The target is a nucleotidyltransferase domain-containing protein from Pseudomonadota, possibly just one domain of it.

Target sequence: MTREAPHSEILAVLATLCERLPTTRWYGFGSFFNGRASFSDIDILAVSRDERESLDVRKALSELSSAWPIHLIVMTKDEAVETDFVARQGCRLLTGD

Starting nanobody, numbered sequentially along the chain: QVQLQESGGGLVQAGGSLRLSCAASGRTSSIYAIGWFRQAPGKEREFVAAIRWRSGSTKYVDSVKGRFTISRDNSKNTVYLEMNSLKPEDTAVYYCGALLGYTEGLDRSRFYDYWGQGTQVTVSS

Modelled complex:
């Protein structure tokens, strides 16, 4: 599986979601985004500003379907800072901010 | 922060039973799920079972379904893994992990934020 097709498809989906959720930051991590020779899935992190936004992210994503094995985790900014998730997982910002 | 302490491991004969405990402390109100994983020498850590902290809903790897039960004590910050009909292939160090973010991917170890030190389970034939 090449990275180009799912990568551009994911970015297109995220562009739509960013219009609905302008304060949510989207990151990629795991083997797909960190340059490993092979991968079996695509890991996405959504970082919301607070718990209310986190619920909105969960709702927005429940409406999506995809041909790709996307695994999503959602946390607030405070949770991301507390756990140091972005640094620990080598997360790559996807939404251009 | 969340701290996790596993206990209850040991040596048991095939067909026997053990109960593992995962005691959580610290900011336990932030926990979304607790998961049990295991790691045999030279292998990657693999998913065993998980329980969502508030709802109590569970997930199991197929190889332990019907033999292992994960549960939470409502009065304590402790999650249990009841392991019955143990087999030599269940031999591993068992770790509990705490997951703070929201996900359907309870079986994905890289999503877990805090880990205990592990407890050894050895099943002799």
């Amino acid at each position: 599986m090449t990275r180009e097709a799912p990568h551009s498809e994911i970015l297109a989906v995220l562009a739509t979601l960013c219009e609905r959720l302008p304060t949510t930051r989207w990151y990629g991590f795991g083997s797909f985004f960190n340059g490993r020779a092979s991968f079996s899935d695509i890991d996405i992190l959504a970082v919301s500003r607070d718990e209310r936004e986190s619920l909105d992210v969960r709702k927005a994503l429940s409406e999506l379907s995809s041909a790709w094995p996307i695994h999503l985790i959602v946390m607030t900014k405070d949770e991301a800072v507390e756990t140091d998730f972005v640094a620990r997982q080598g997360c790559r910002l996807l939404t251009g901010d | 922060q969340v701290q996790l302490q596993e206990s209850g491991g040991g040596l048991v004969q095939a067909g026997g039973s053990l109960r593992l405990s995962c005691a959580a402390s610290g900011r336990t109100s932030s926990i979304y799920a607790i998961g049990w994983f295991r790691q045999a020498p030279g292998k990657e850590r693999e998913f065993v079972a998980a329980i969502r902290w508030r709802s109590g809903s569970t997930k199991y790897v197929d190889s332990v379904k019907g033999r292992f039960t994960i549960s939470r004590d409502n009065s304590k910050n402790t999650v249990y893994l009841e392991m019955n009909s143990l087999k030599p292939e269940d031999t591993a160090v068992y770790y509990c992990g705490a997951l703070l973010g929201y996900t359907e991917g309870l079986d994905r170890s890289r999503f877990y934020d805090y880990w205990g030190q592990g407890t050894q389970v050895t099943v002799s034939s």

All structures and effects on binding here are computer predictions, not measurements.

Please excuse the basic question, but what does swapping the binder's Arg110 to Ala do to predicted affinity? This CDR3 arginine forms salt bridges with the target's Asp41 and Asp43, and its backbone hydrogen-bonds to target Gln89. The swap reduces predicted affinity sharply, leaving no reliable pose. Alanine probably lacks the charge and reach this acidic patch needs. The starting nanobody remains the best design so far, and variants build on it until one surpasses it.

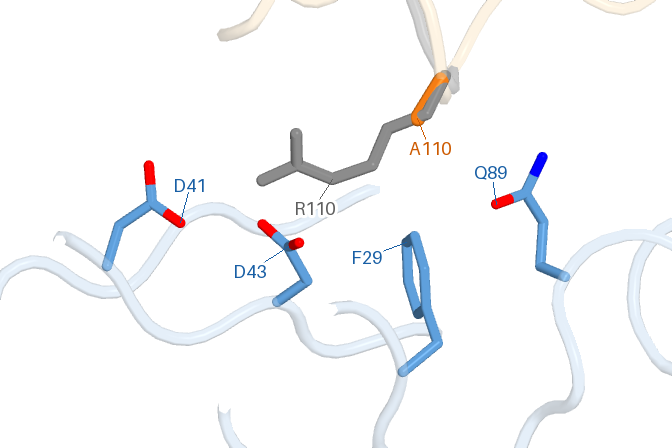
Arg110 to Ala is overlaid on the earlier pose near target Asp41, Asp43 and Gln89, with the old side chain gray, the new one orange and target residues blue. These views use one predicted model apiece and draw its polar contacts as dashes; the discussion ignores those that don't recur across predictions.

Would a variant with Tyr102 to Gln and Arg110 to Ala outcompete the best design so far? Arg110 holds the acidic patch, while CDR3's Tyr102 rests against target Arg58 and Val74 and bonds backbone to backbone with Val74. No, it is predicted to lose badly, and its placement is uncertain. Losing Arg110 is enough to explain this, so we learn little about glutamine.

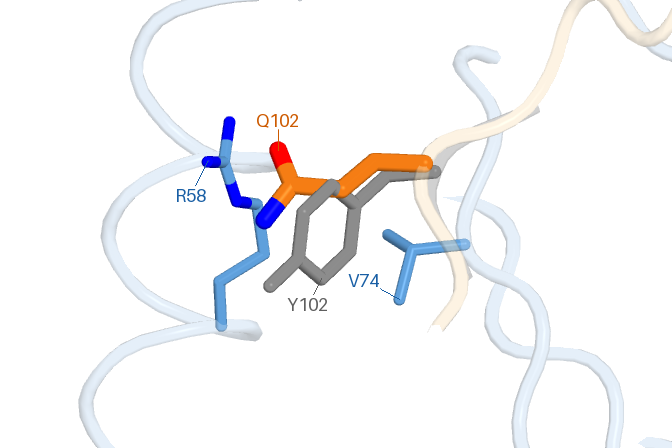
Tyr102 to Gln, overlaid on the earlier pose, near target Arg58 and Val74.

Do Phe111 to Tyr and Tyr114 to Gly cost us anything in binding? In CDR3, Phe111 nestles against target Phe29, His71 and Ile73, while Tyr114 hydrogen-bonds to target Glu82 and leans on Thr83. Yes, predicted binding falls. Tyr111 gains a hydrogen bond to Asp43 but leaves His71, and Gly114 makes no lasting contact. CDR1 picks up contacts with target Glu79 and Glu82, while the binder's Gln1 and Asp113 let go of Glu82 and Thr83, respectively. Lost packing may outweigh the new bonds, though either swap could be responsible.

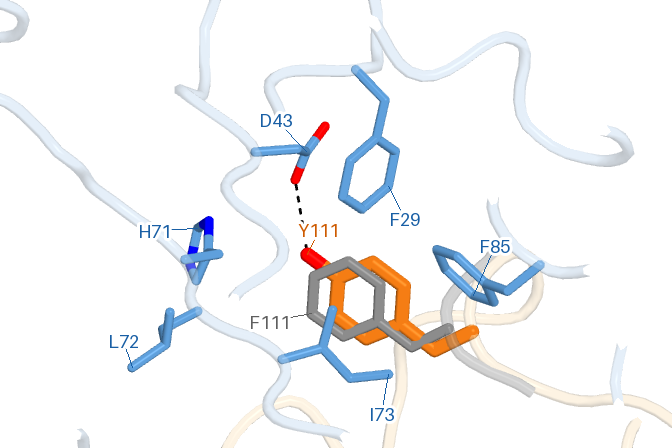
Phe111 to Tyr among target Phe29, Asp43, His71 and Ile73.

Is binding gained or reduced with Thr103 to Tyr and Phe111 to Tyr? CDR3's Thr103 hydrogen-bonds to the backbone of target Leu72 and touches Ile73, which Phe111 also covers. Greatly reduced, the prediction says, with no dependable pose. Tyr111 still docked in the previous variant, so a bulky ring at 103 may be crowding the target's strand.

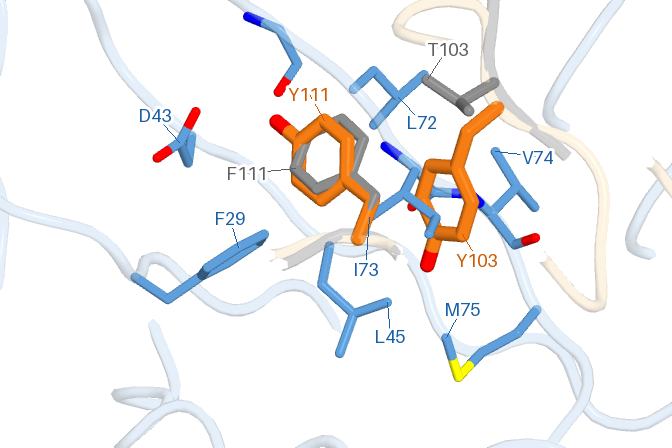
Thr103 to Tyr and Phe111 to Tyr, overlaid on the earlier pose, near target Phe29, Leu72 and Ile73.

What do Tyr102 to Leu and Arg110 to Leu do to affinity? The old residues meet target Arg58 and Val74, and target Asp41 and Asp43, respectively. They lower predicted affinity steeply, and no clear binding mode emerges. Leucine restores some bulk at 110 but no charge, a likely mismatch for aspartates. Its effect at 102 cannot be separated out.

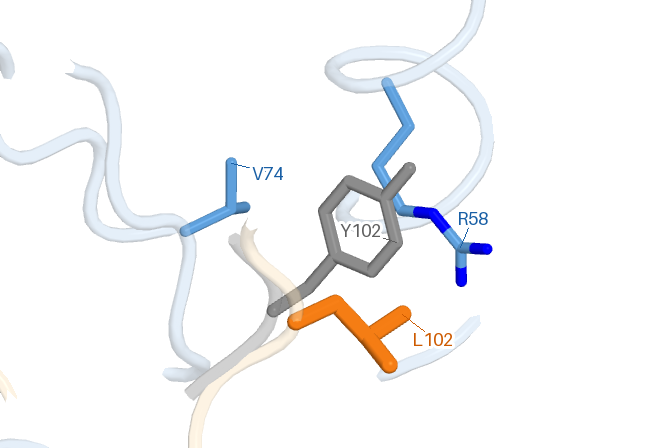
Tyr102 to Leu, overlaid on the earlier pose, near target Arg58 and Val74.

Would Tyr102 to Gln alone, replacing the ring against target Arg58 and Val74, outcompete the best design so far? Plausibly not; they look evenly matched in the prediction, and the swap is not kept. Gln102 retains the backbone bond to Val74, lies against Arg58, and hydrogen-bonds to Arg58 and target Glu51. The binder's Glu104 gains a salt bridge to Arg58, while Tyr114 slips off target Thr83. Polar contacts seem able to stand in for the ring.

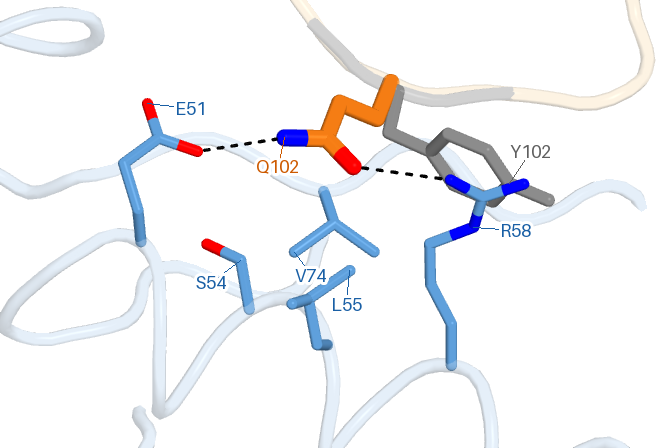
Tyr102 to Gln near target Glu51, Arg58 and Val74.

Do Leu100 to Lys and Arg110 to Glu cost us any binding? CDR3's Leu100 only grazes target Glu79, Glu82 and Thr83, while Arg110 pairs with the aspartates. Yes, much of the predicted binding is lost, along with any trustworthy pose. Glutamate probably repels the acidic patch, masking whatever lysine does.

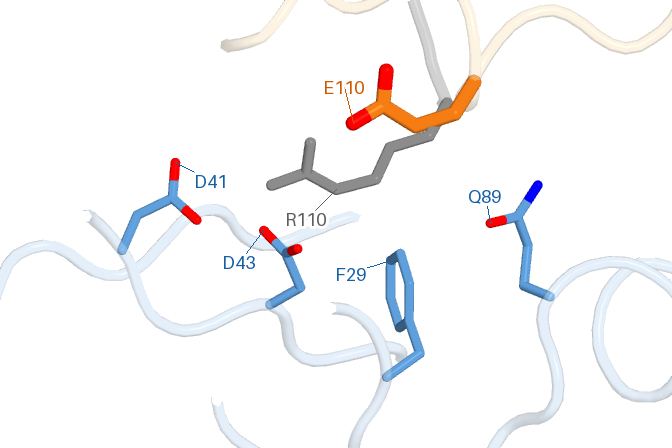
Arg110 to Glu near target Asp41, Asp43 and Gln89.

Is binding gained or reduced with Arg27 to Tyr and Phe111 to His? Arg27, in CDR1, forms a salt bridge with target Glu82, and Phe111 sits against target Phe29, His71 and Ile73. Predicted binding is much reduced, and the docking is unresolved. One swap removes a charge pair and the other puts a more polar ring on a largely hydrophobic surface; either could be to blame.

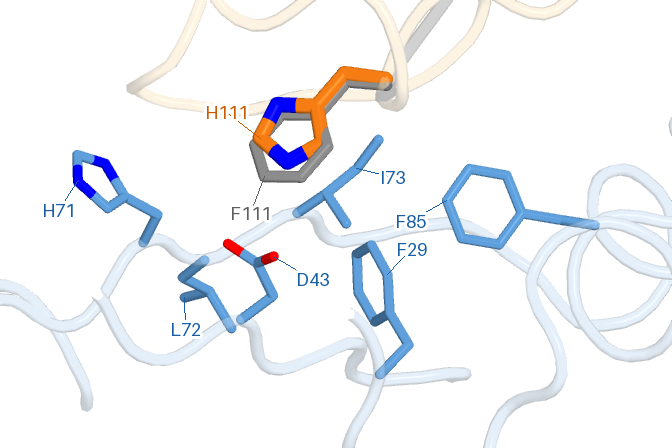
Phe111 to His, overlaid on the earlier pose, near target Phe29, His71 and Ile73.

What happens to affinity with Tyr102 to Arg and Phe111 to Trp, replacing the rings against target Arg58 and Phe29, respectively? It is predicted to plunge, with no convincing pose. Arginine may repel Arg58, and tryptophan may be too large for the phenylalanine's niche, but neither is tested alone.

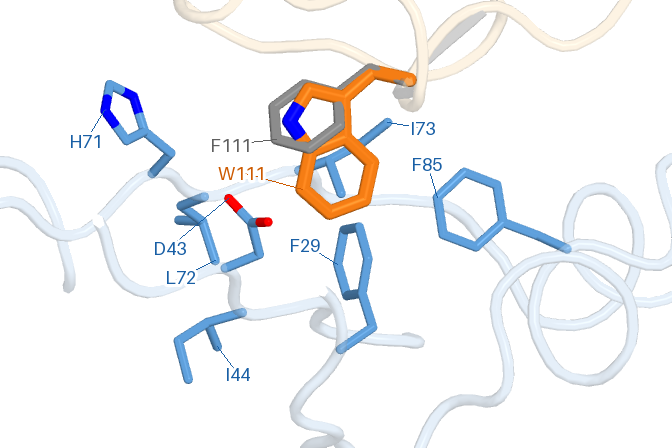
Phe111 to Trp, overlaid on the earlier pose, near target Phe29, His71 and Ile73.

Would Tyr102 to Asp with Asp113 to Glu outcompete the best design so far? Tyr102 lies against target Arg58, while CDR3's Asp113 touches target Thr83 and forms a salt bridge with Arg88. No, this variant is expected to lose heavily, and it cannot be placed reliably. Both new acids could in principle pair with arginines, so the earlier contacts offer no clear explanation.

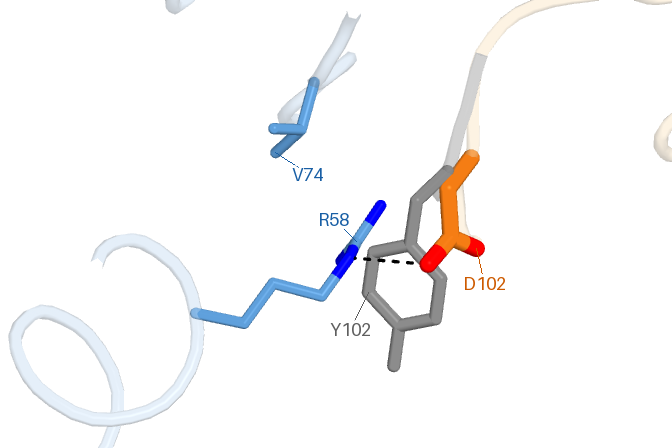
Tyr102 to Asp near target Arg58 and Val74.

Is there a binding cost to Arg108 to Tyr with Tyr114 to Ser? CDR3's Arg108 pairs with target Asp41 and lies along His71, while Tyr114 holds target Glu82 and Thr83. Yes, a large predicted cost, and the pose becomes doubtful. Giving up charge at one spot and aromatic packing at another may be too much together.

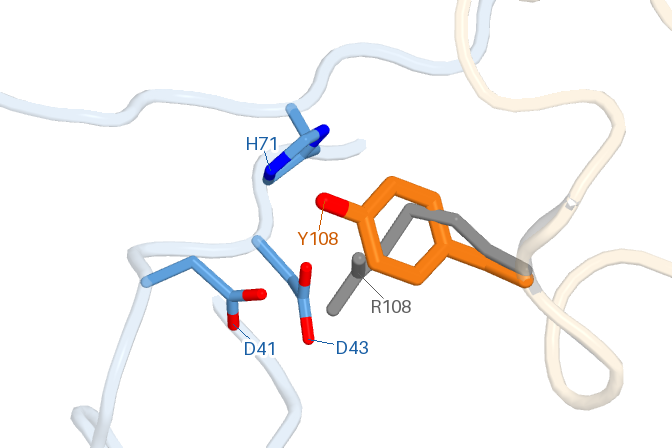
Arg108 to Tyr, overlaid on the earlier pose, near target Asp41, Asp43 and His71.

Is binding gained or reduced with Leu100 to Phe, at a position that just brushes target Glu79, Glu82 and Thr83? Neither; predicted binding is about unchanged, and leucine stays. Phe100 settles against Thr83 as the binder's Tyr114 comes away from it, apparently trading one contact for another.

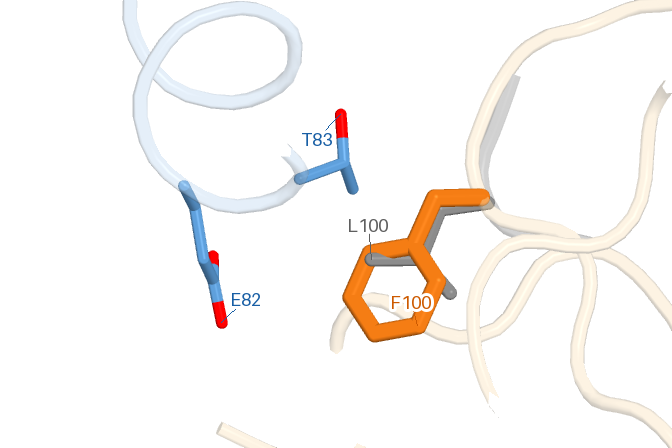
Leu100 to Phe near target Glu82 and Thr83.

What does Arg27 to Pro, replacing CDR1's salt-bridge partner for target Glu82, do to affinity? It cuts predicted affinity drastically, and no firm pose remains. The lost charge pair may matter, although proline could also distort the loop.

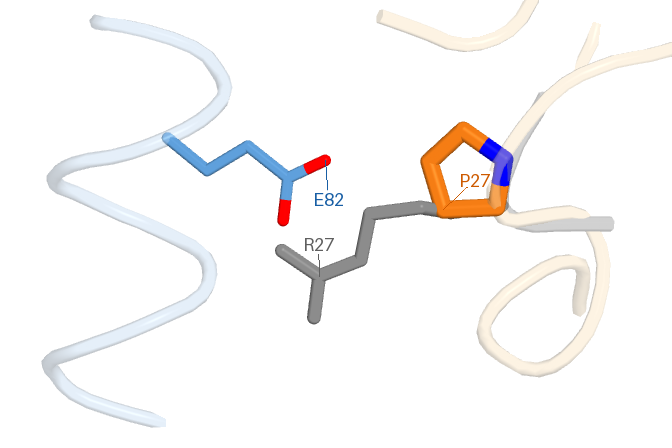
Arg27 to Pro, overlaid on the earlier pose, near target Glu82.

Would Gly105 to Ser, at a CDR3 position with no stable target contact, outcompete the best design so far? Yes, it is predicted to, and this variant becomes the best design so far. Ser105 rests against target His71 and hydrogen-bonds to it. The binder's Arg110 gives up target Asp41, while Arg108 now pairs with both Asp41 and Asp43. A small hydroxyl side chain seems to suit this unused spot, and replacing glycine may also steady the loop.

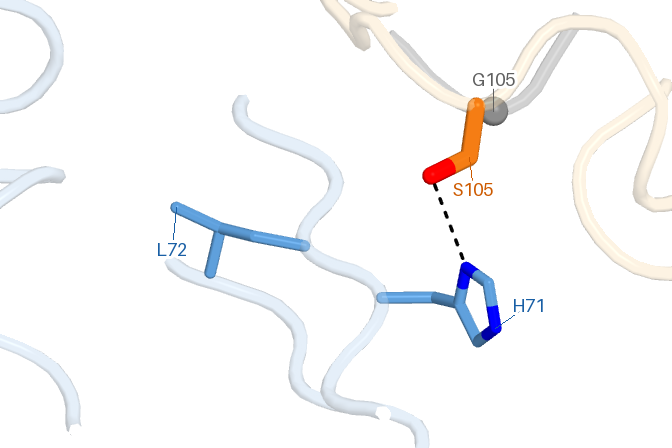
Gly105 to Ser near target His71 and Leu72.

With Ser105 in place, do Thr103 to Pro and Arg108 to Met cost us anything? Thr103 bonds to the backbone of target Leu72, and Arg108 spans target Asp41, Asp43 and His71. Yes, predicted binding drops severely, without a credible pose. Proline lacks threonine's hydrogen-bond donors and methionine lacks arginine's charge, so either could be at fault.

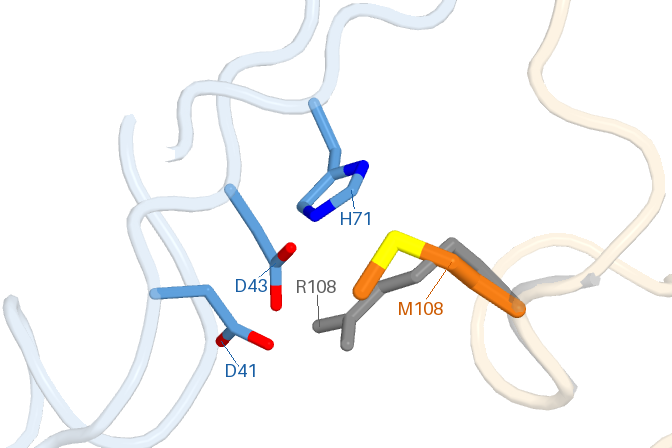
Arg108 to Met, overlaid on the earlier pose, near target Asp41, Asp43 and His71.

Is binding gained or reduced with Arg110 to Ala, now that this arginine holds target Asp43 and Gln89 but not Asp41? Strongly reduced in the prediction, again with no settled pose. Arg108 apparently cannot cover the acidic patch alone.

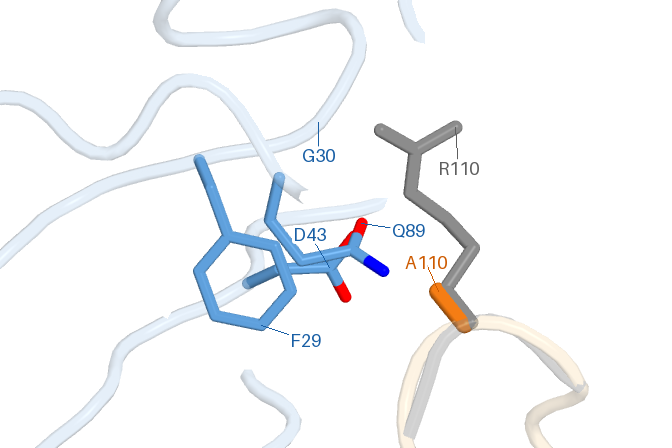
Arg110 to Ala, overlaid on the earlier pose, near target Phe29, Asp43 and Gln89.

What do Ser105 to Leu and Asp113 to Tyr do to affinity? Ser105 hydrogen-bonds to target His71, while Asp113 touches target Thr83 and pairs with Arg88. They reduce predicted affinity. Both new residues pack against the same partners but lose those polar bonds. The binder's Arg108 leaves both aspartates and bonds to His71, Arg110 regains Asp41 but releases Gln89, and Leu100 meets target Glu82. The added bulk may unsettle the charged network, though the swaps cannot be told apart.

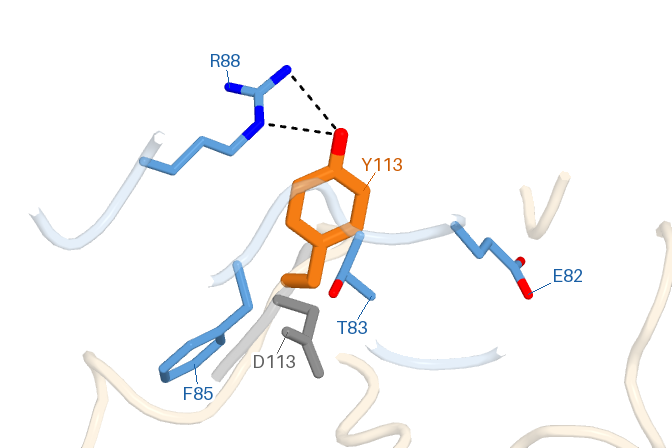
Asp113 to Tyr near target Thr83 and Arg88.

Would Ser30 to Lys, at a CDR1 position without a persistent target contact, outcompete the best design so far? Plausibly not; the two are predicted to be about level, and serine stays. Lysine finds no lasting partner either, which probably explains the tie.

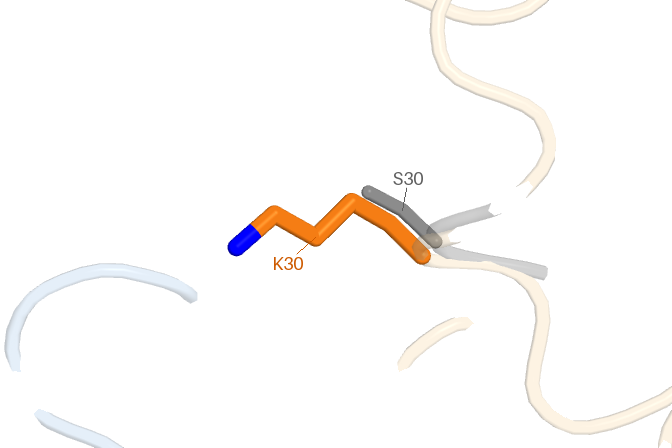
Ser30 to Lys, with no target residue close enough to be drawn.

Do Tyr102 to Gln and Asp113 to Ser cost us anything in binding? Tyr102 lies against target Arg58 and Val74, and Asp113 meets target Thr83 and Arg88. No, the variant gains predicted binding, and both swaps are kept. Gln102 packs against Arg58, hydrogen-bonds to it and preserves the backbone bond to Val74, while the binder's Glu104 adds a salt bridge to Arg58. Ser113 stays on Thr83 without the Arg88 salt bridge. Glutamine alone made little difference before Ser105 arrived, so the gain may come from Ser113 or from the combination.

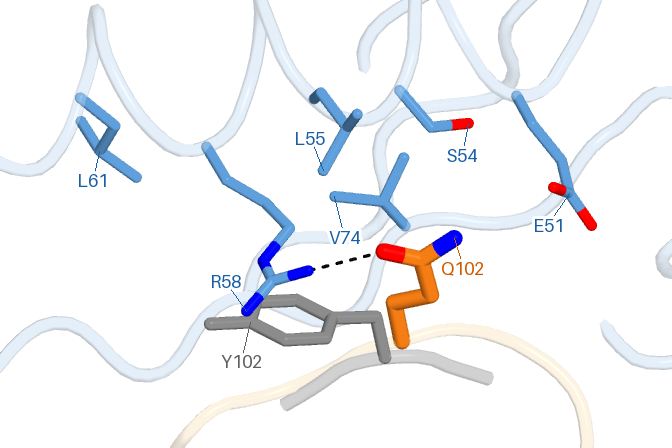
Tyr102 to Gln near target Glu51, Arg58 and Val74.

The best design overall carries Tyr102 to Gln, Gly105 to Ser and Asp113 to Ser. It is predicted to bind far better than the starting nanobody, with a confidently modelled interface.

Final sequence: QVQLQESGGGLVQAGGSLRLSCAASGRTSSIYAIGWFRQAPGKEREFVAAIRWRSGSTKYVDSVKGRFTISRDNSKNTVYLEMNSLKPEDTAVYYCGALLGQTESLDRSRFYSYWGQGTQVTVSS

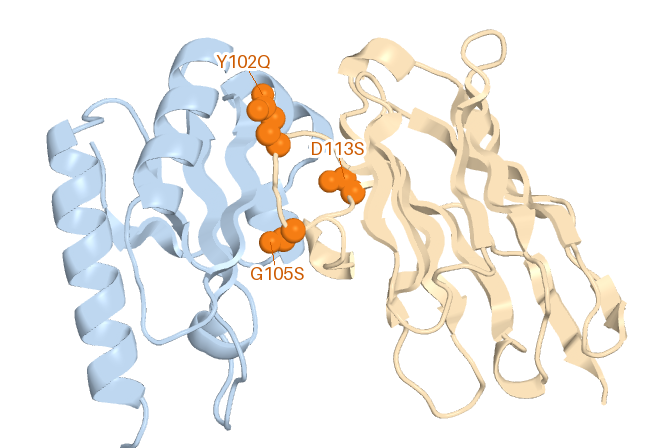
The final complex, with the target pale blue, the binder pale orange and the changed side chains as orange spheres.

The predictions favor a CDR3 that brings positive charge to the target's Asp41 and Asp43. The evidence is strongest for the binder's Arg110, with Arg108 supported only by paired swaps. Along the target strand from His71 to Val74, they favor a small hydrogen-bonding residue at binder position 105, threonine at 103 and an intact backbone bond at 102. Phe111 covers target Phe29 and Ile73, and no variant with another ring there does as well.

Around the target's helices, the favored design offers Gln102 and Glu104 to Arg58, Arg27 to Glu82, and Leu100, Ser113 and Tyr114 to Thr83; a salt bridge to Arg88 appears dispensable. The predictions argue against removing the charge at binder position 110 or placing proline at 27. Less certainly, they disfavor bulk at 103 and 105, charge at 102 and a small residue at 114.